Target, a HigA family addiction module antitoxin from Desulfovibrionaceae: MDLFQEHPGIELRNIIKQKDMNISEFARMIDVSPSRINEIVHAKRSITLDTAIRLAKALNTTTKYWMEKQVDYDIAQLHS

Starting nanobody: EVQLQASGGGFVQPGGSLRLSCAASGATSSSDRMGWFRQAPGKEREFVSAISLGEFTVHYYADSVKGRFTISRDNSKNTVYLQMNSLRAEDTATYYCAWRVRVGFGYYYDYWGQGTQVTVSS

Predicted complex (target, then binder):
């Protein structure tokens, strides 16, 4: 029962949809390869610090917001 | 301590609409997200919808309810709503609201409300 402990890529996927964009458009907007964004939104790849910085700038969040969510997910996986 | 009150369930015919409410009281200053889960008899509880309470408001939906359900919040009342449209028999379940509070890195405490029954039948 941990449906709230999800990979931060799930949140990112929903944000991209809310902006009425596809993954390729979003990836180009933040200068990240489409395959990297695709892997992140499908929970196959971690959000790195570099990606978190680019997300923060593009989405007007803190970098800390994304890094904490990734750390929270990683910690939860170790305890599962 | 957070207490959650879920309400708004009832009986409705297929194609009808209901609006569920989940009101939070108590220590509500720290939060991660609030959401709705449902459990039908003989089935496991499943995720329905959630809304983030962080720096960016994000709406989450299970595939089975996308396009029919809308989650929203009223910041002034610490209340989250689930508008359920185009209801189907398979939406019949007890609906529970939950509020996840972050208490440390990788550590959450989930508060659960009492369920409210939604019954969709012709």
């Amino acid at each position: 029962m941990d449906l709230f402990q999800e990979h931060p890529g799930i949140e990112l996927r929903n944000i991209i949809k809310q902006k009425d964009m596809n993954i390729s458009e979003f990836a180009r907007m933040i200068d990240v390869s489409p395959s990297r964004i695709n892997e992140i939104v499908h929970a196959k790849r971690s959000i790195t610090l570099d990606t978190a910085i680019r997300l923060a700038k593009a989405l007007n969040t803190t970098t800390k917001y994304w890094m904490e969510k990734q750390v929270d997910y990683d910690i939860a996986q170790l305890h599962s | 301590e957070v207490q959650l009150q879920a309400s708004g369930g009832g009986f409705v015919q297929p194609g009808g609409s209901l609006r569920l409410s989940c009101a939070a009281s108590g220590a509500t200053s720290s939060s991660d997200r609030m959401g709705w889960f449902r459990q039908a008899p003989g089935k496991e509880r499943e995720f329905v919808s959630a809304i983030s309470l962080g720096e960016f408001t994000v709406h989450y939906y299970a595939d089975s309810v996308k396009g029919r359900f809308t989650i929203s919040r009223d910041n002034s009342k610490n209340t989250v709503y689930l508008q359920m449209n185009s209801l189907r028999a398979e939406d019949t379940a007890t609906y529970y609201c939950a509020w996840r509070v972050r208490v440390g890195f990788g550590y959450y405490y989930d508060y659960w409300g009492q369920g409210t029954q939604v019954t969709v039948s012709s």

The site includes the target's N-terminal stretch (Met1 to Glu6), a helical face (Glu11 to Gln18), a patch around Thr61, Thr62 and Tyr65, and the helix bearing Asp72. Numbering runs sequentially along each chain rather than by an antibody scheme, and every substitution is in the nanobody. All structures and binding effects here are computed, not measured. Each mutant is made from and compared with the current lead, initially the starting nanobody.

Problem: What follows from Asp32Ser in CDR1 with Phe105Ala and Tyr108Phe in CDR3?

Solution: The mutant is predicted to be deleterious and cannot be placed reliably on the target. It removes the carboxylate that paired with target Lys69, the hydroxyl suited to bonding with target Asp72, and a ring that only grazed that helix. The polar losses may matter, but neither is tested alone.

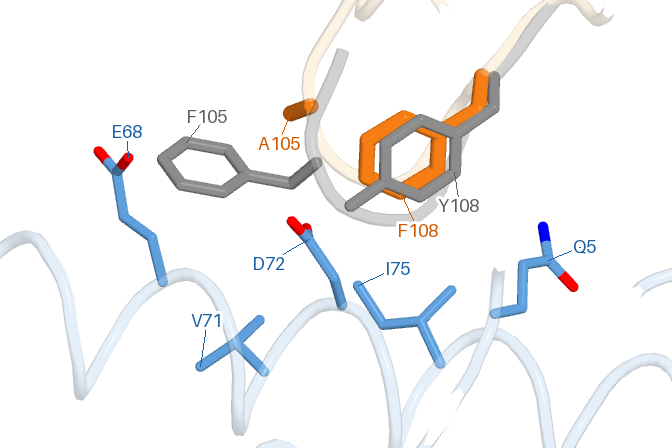
Phe105Ala and Tyr108Phe overlaid on the earlier pose near target Glu68, Val71, Asp72 and Ile75, with old side chains gray, new ones orange and target residues blue. The close-ups each come from a single predicted structure, whose polar contacts are dashed; the text counts only contacts that most of the models share.

Problem: How does Ala98Met, at the base of CDR3, fare?

Solution: It is predicted to be deleterious. Ala98 rests against target Phe4, and with methionine no dependable pose emerges. The longer side chain probably lacks room.

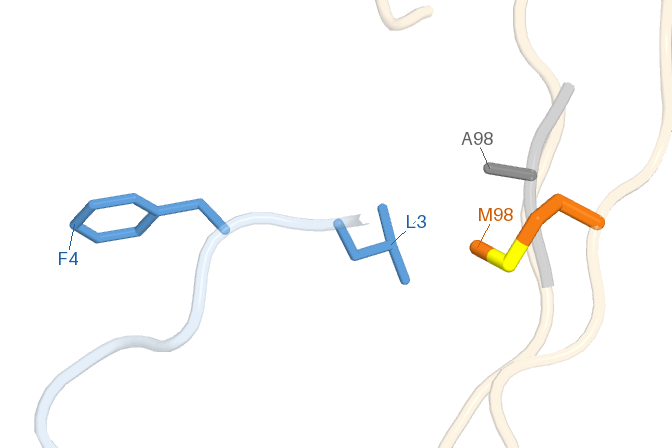
Ala98Met beside target Leu3 and Phe4.

Problem: What about Phe56Ile in CDR2 with Gly104Ala and Phe105Leu in CDR3?

Solution: This combination is predicted to be beneficial and becomes the current lead. Ile56 keeps the contacts with target Ile15 and Thr61 and adds Tyr65. Leu105 settles against target Val71 and Ile75, which phenylalanine only brushed, while Ala104 makes no lasting contact. The nanobody's Asp110 also now meets target Phe4. Smaller aliphatic side chains may fit these surfaces better, though the credit cannot be divided.

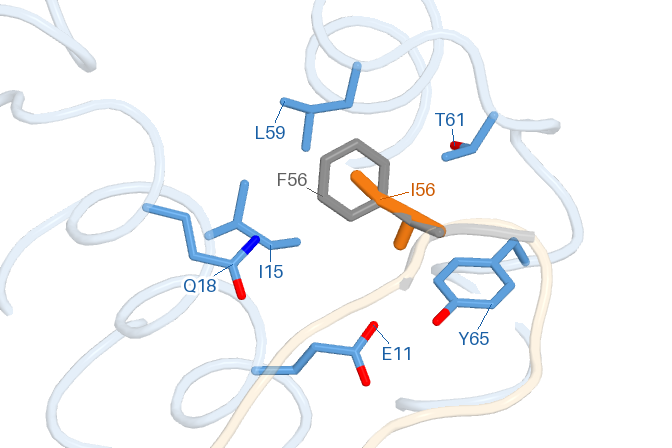
Phe56Ile among target Ile15, Leu59, Thr61 and Tyr65.

Problem: What do Arg100Asp, Gly106Ser and Asp110Ala do in CDR3?

Solution: Their predicted effect is deleterious. Arg100 lay against target Phe4 and bonded to its backbone, Asp110 touched it too, and the Gly106 backbone bonded to target Asp72. None of the replacements holds a contact. The pose moves, and nanobody Arg33, Phe37 and Ala98 also leave Phe4, suggesting that uncovering this ring is costly.

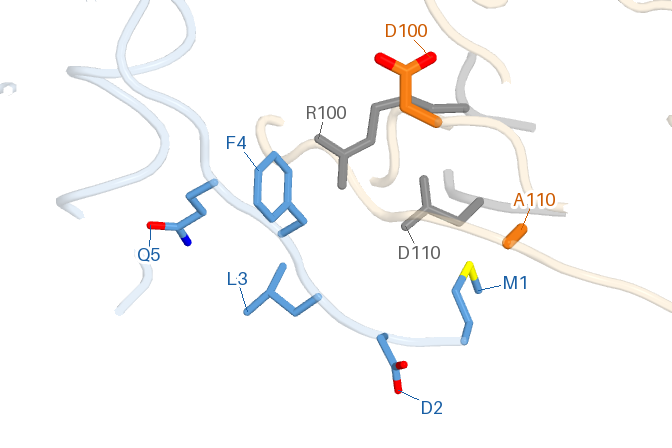
Arg100Asp and Asp110Ala near target Leu3, Phe4 and Gln5.

Problem: How do Arg33Val, Glu55Arg and Tyr107Phe, one in each CDR, affect the design?

Solution: They are predicted to be strongly deleterious, leaving no trustworthy pose. Valine cannot form Arg33's salt bridges to target Glu6 and Glu11. Arginine reverses the charge where Glu55 bonded to target Thr62, and phenylalanine lacks the hydroxyl of Tyr107, which bonded to target His79. Any of these could contribute.

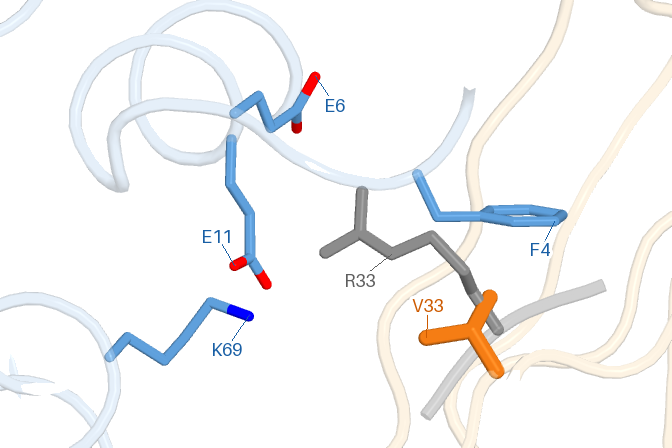
Arg33Val with target Phe4, Glu6, Glu11 and Lys69.

Problem: What is the effect of Asp110Ile alone in CDR3?

Solution: Isoleucine is predicted to be beneficial, and this mutant takes over as the current lead. Both residues touch target Phe4, but a hydrocarbon probably suits the ring better than a carboxylate that must shed water. The gain comes even though nanobody Arg33 and Phe37 leave Phe4 and Asp32 loses its salt bridge to target Lys69.

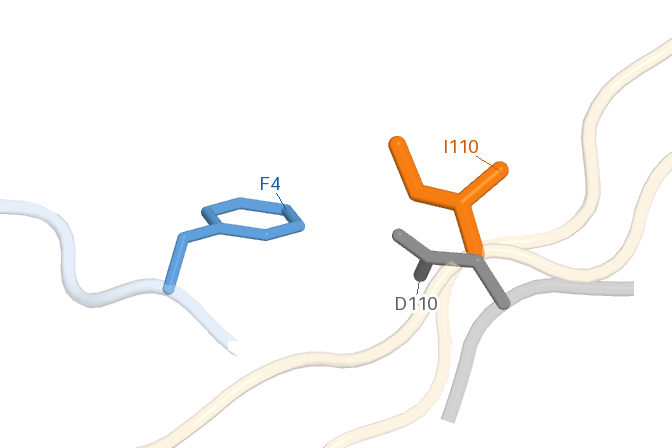
Asp110Ile beside target Phe4, with the old binder overlaid on the new pose.

Problem: What happens with Glu55Gln in CDR2 plus Val101Leu and Leu105Ser in CDR3?

Solution: The set is predicted to be beneficial and is carried forward as the current lead. Gln55 keeps glutamate's hydrogen bonds to the side chain and backbone of target Thr62 and its contacts with Thr61 and Tyr65, so the charge appears dispensable. Position 101 has no stable contact either way, and position 105 trades target Ile75 for Asp72. These contacts do not clearly explain the gain.

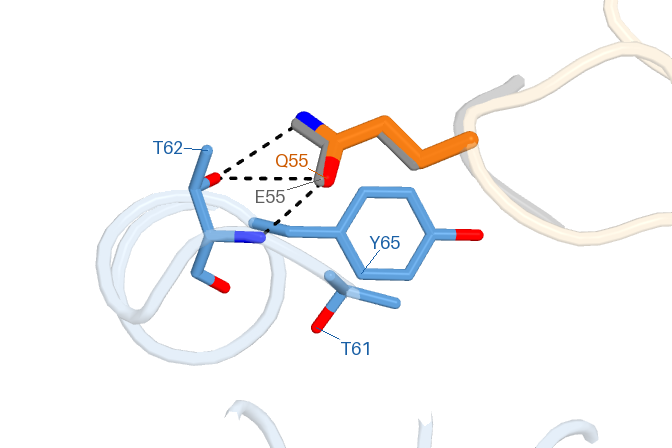
Glu55Gln against target Thr61, Thr62 and Tyr65.

Problem: How does CDR3 respond to Gly106Val, Tyr107Arg and Tyr108Glu?

Solution: The prediction is strongly deleterious. In the current lead these tyrosines have different partners than at the start. Tyr107 lies against target Leu3, Gln5 and Ala76, hydrogen bonding to the latter two, while Tyr108 covers target Phe4 and Glu6 and pairs backbones with Phe4. Neither charged replacement stays engaged, the pose shifts, and nanobody Tyr109 leaves target Met1 and Leu3. Val106 reaches target Ile75, apparently poor compensation.

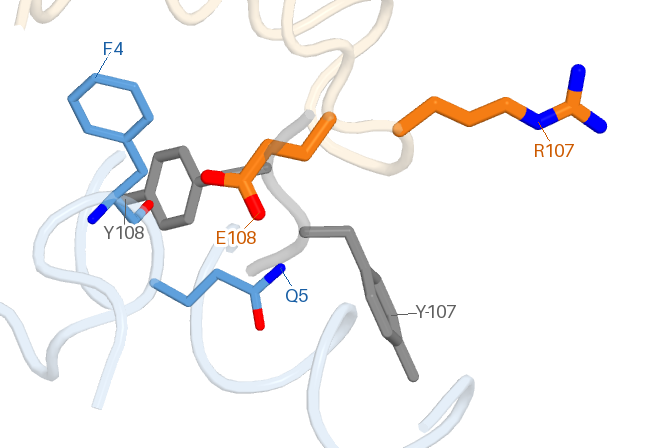
Tyr107Arg and Tyr108Glu near target Phe4 and Gln5, with the old binder overlaid on the new pose.

Problem: What comes of Gln55Tyr in CDR2 with Ser105Arg and Tyr109Arg in CDR3?

Solution: Together they are predicted to be deleterious. Tyr55 touches the same patch as glutamine but loses the hydrogen bonds to target Thr62. Arg109 abandons target Met1 and Leu3, and the binder shifts. Arg105 gains salt bridges to target Glu68 and Asp72, which seemingly cannot offset those losses.

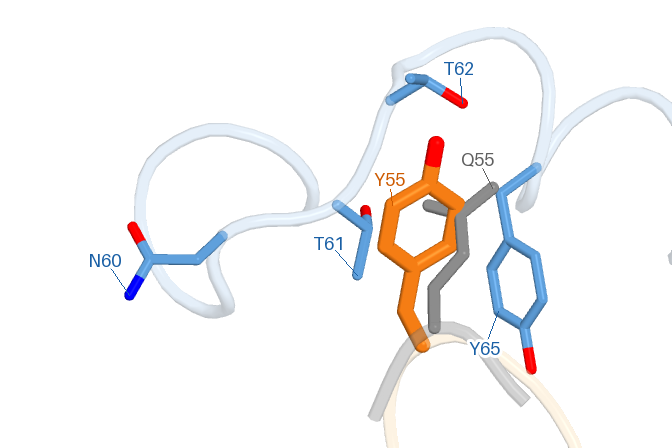
Gln55Tyr with target Asn60, Thr61, Thr62 and Tyr65.

Problem: How do Val58Gln in CDR2 and Arg102Leu and Tyr108Asp in CDR3 fare?

Solution: A strongly deleterious effect is predicted, and the binder's position becomes uncertain. Val58 nestled against target Glu11, Asn14 and Ile15, where glutamine is longer and polar. Leucine cannot replace Arg102's salt bridge to target Asp72, and Asp108 puts a negative charge where a ring met target Phe4 and Glu6. Each is a plausible cause.

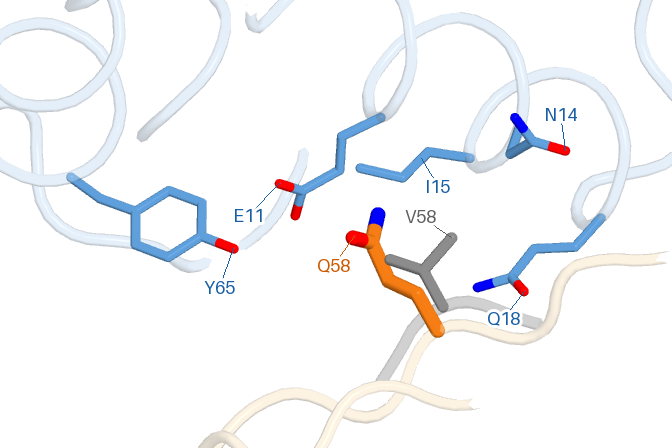
Val58Gln overlaid on the earlier pose near target Glu11, Asn14, Ile15 and Gln18.

Problem: What do Arg100Lys, Val103Leu and Tyr108Val do in CDR3?

Solution: They are predicted to be strongly deleterious. Lys100 still touches target Phe4 and bonds to its backbone, but lacks arginine's salt bridge to Glu6. Position 103 loses only a glancing contact with target Leu3. In the shifted pose, Val108 touches target Gln5 instead of Phe4 and Glu6, and nanobody Tyr107 loses Gln5. Keeping charge or hydrophobicity seems insufficient when shape changes.

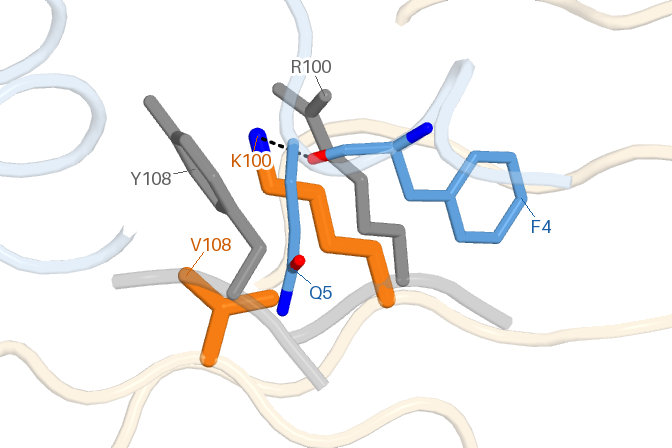
Tyr108Val and Arg100Lys near target Phe4 and Gln5, with the old binder overlaid on the new pose.

Problem: What about Tyr107His, Tyr108Leu and Ile110Phe in CDR3?

Solution: Strongly deleterious is the prediction. Phe110 keeps target Phe4 and adds Gln5, but His107 disengages and Leu108 only skims those two residues. As the pose moves, nanobody Arg100 loses target Glu6 and Tyr109 loses Met1. The missing tyrosines are the likelier cause, though Phe110 is not tested alone.

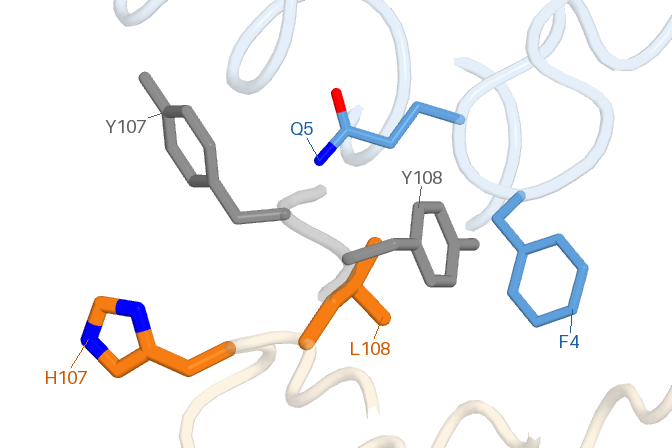
Tyr107His and Tyr108Leu near target Phe4 and Gln5, with the old binder overlaid on the new pose.

Problem: What follows from Gln55Glu and Ile56Phe in CDR2 with Tyr107Gly in CDR3?

Solution: This mutant is predicted to be strongly deleterious, and no reliable complex forms in the model. The CDR2 substitutions restore starting residues that once fitted against target Thr62 and Ile15. Suspicion therefore falls mainly on Gly107, which has no side chain to offer target Leu3, Gln5 and Ala76, although the reversions may add to the cost.

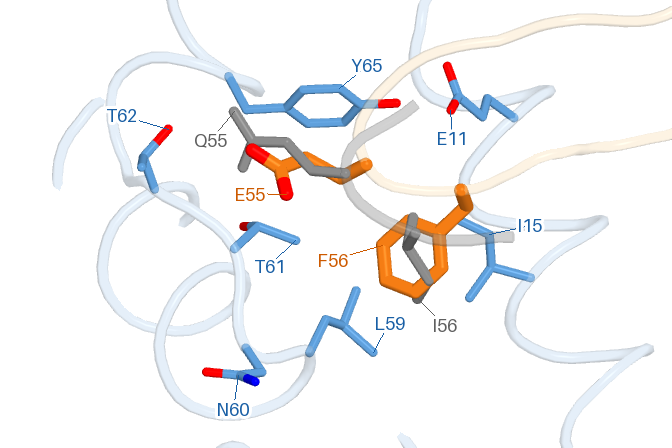
Ile56Phe and Gln55Glu among target Ile15, Thr61, Thr62 and Tyr65.

Problem: What does Val58Leu alone do in CDR2?

Solution: It is predicted to be strongly deleterious. Leucine keeps target Asn14 and Ile15 but exchanges Glu11 for Gln18. Nanobody Thr57 and His59 each lose a hydrogen bond to Gln18, and Ile56 trades target Tyr65 for Leu59. One extra carbon and a different branch point appear enough to unsettle the loop.

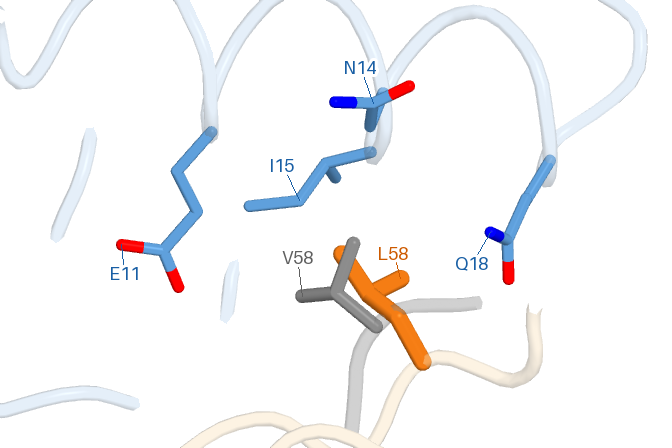
Val58Leu against target Glu11, Asn14, Ile15 and Gln18.

Problem: How do Gln55Asn and Val58Ser in CDR2 fare with Arg100Ser in CDR3?

Solution: The three are predicted to be strongly deleterious, with no well-defined pose. Asparagine may fall short of target Thr62, Ser58 offers target Ile15 less nonpolar surface, and Ser100 cannot form the salt bridge to target Glu6. Their individual shares are unknown.

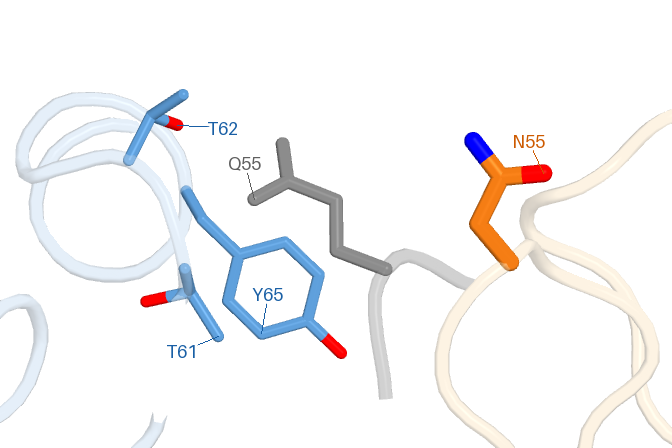
Gln55Asn overlaid on the earlier pose near target Thr61, Thr62 and Tyr65.

Problem: What results from Ser105Ile, Tyr107Ile and Tyr109Arg in CDR3?

Solution: The predicted outcome is deleterious. Ile105 adds target Val71 and Ile75 to the contact with Asp72, but Ile107 and Arg109 hold none of the tyrosines' contacts. The pose changes, breaking the backbone pairing of nanobody Tyr108 with target Phe4 and the salt bridge of Arg100 with Glu6. Extra contact with the helix seems not to make up for releasing the target's N-terminus.

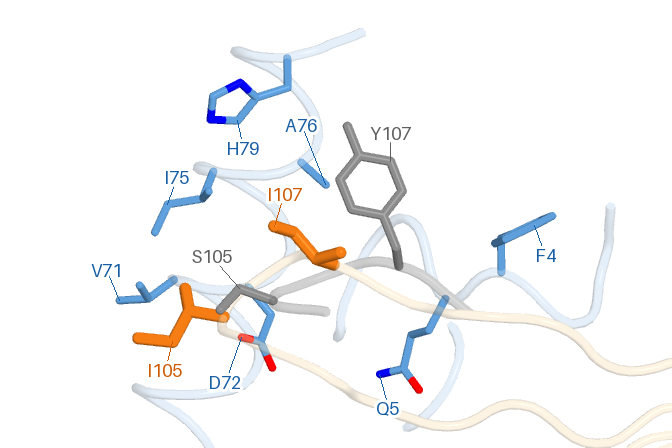
Tyr107Ile and Ser105Ile with target Phe4, Gln5, Val71, Asp72, Ile75 and Ala76.

The best design overall carries Glu55Gln, Phe56Ile, Val101Leu, Gly104Ala, Phe105Ser and Asp110Ile. It is predicted to bind far better than the starting nanobody, with a confidently modelled interface.

Final nanobody: EVQLQASGGGFVQPGGSLRLSCAASGATSSSDRMGWFRQAPGKEREFVSAISLGQITVHYYADSVKGRFTISRDNSKNTVYLQMNSLRAEDTATYYCAWRLRVASGYYYIYWGQGTQVTVSS

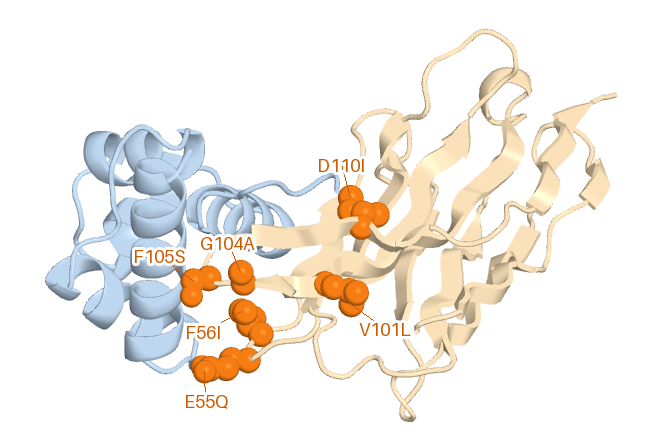
The final complex, with the target pale blue, the binder pale orange and side chains that differ from the start as orange spheres.

For this target, the predictions favor a CDR3 that wraps the N-terminal stretch, with tyrosines at 107 to 109 and isoleucine rather than aspartate at 110 against target Phe4. The favored design also keeps Arg33 and Arg100 paired with target Glu6, and Arg102 with target Asp72. In CDR2, it has glutamine at 55 bonding to target Thr62, compact branched Ile56 and Val58 against target Ile15, and Thr57 and His59 bonding to target Gln18, with framework Tyr60 against target Glu11 and Asn14. The predictions disfavor extra bulk at 58 or 98. They also argue against replacing the CDR3 tyrosines or Arg100, even alongside new contacts at 105, although that evidence comes only from combined substitutions.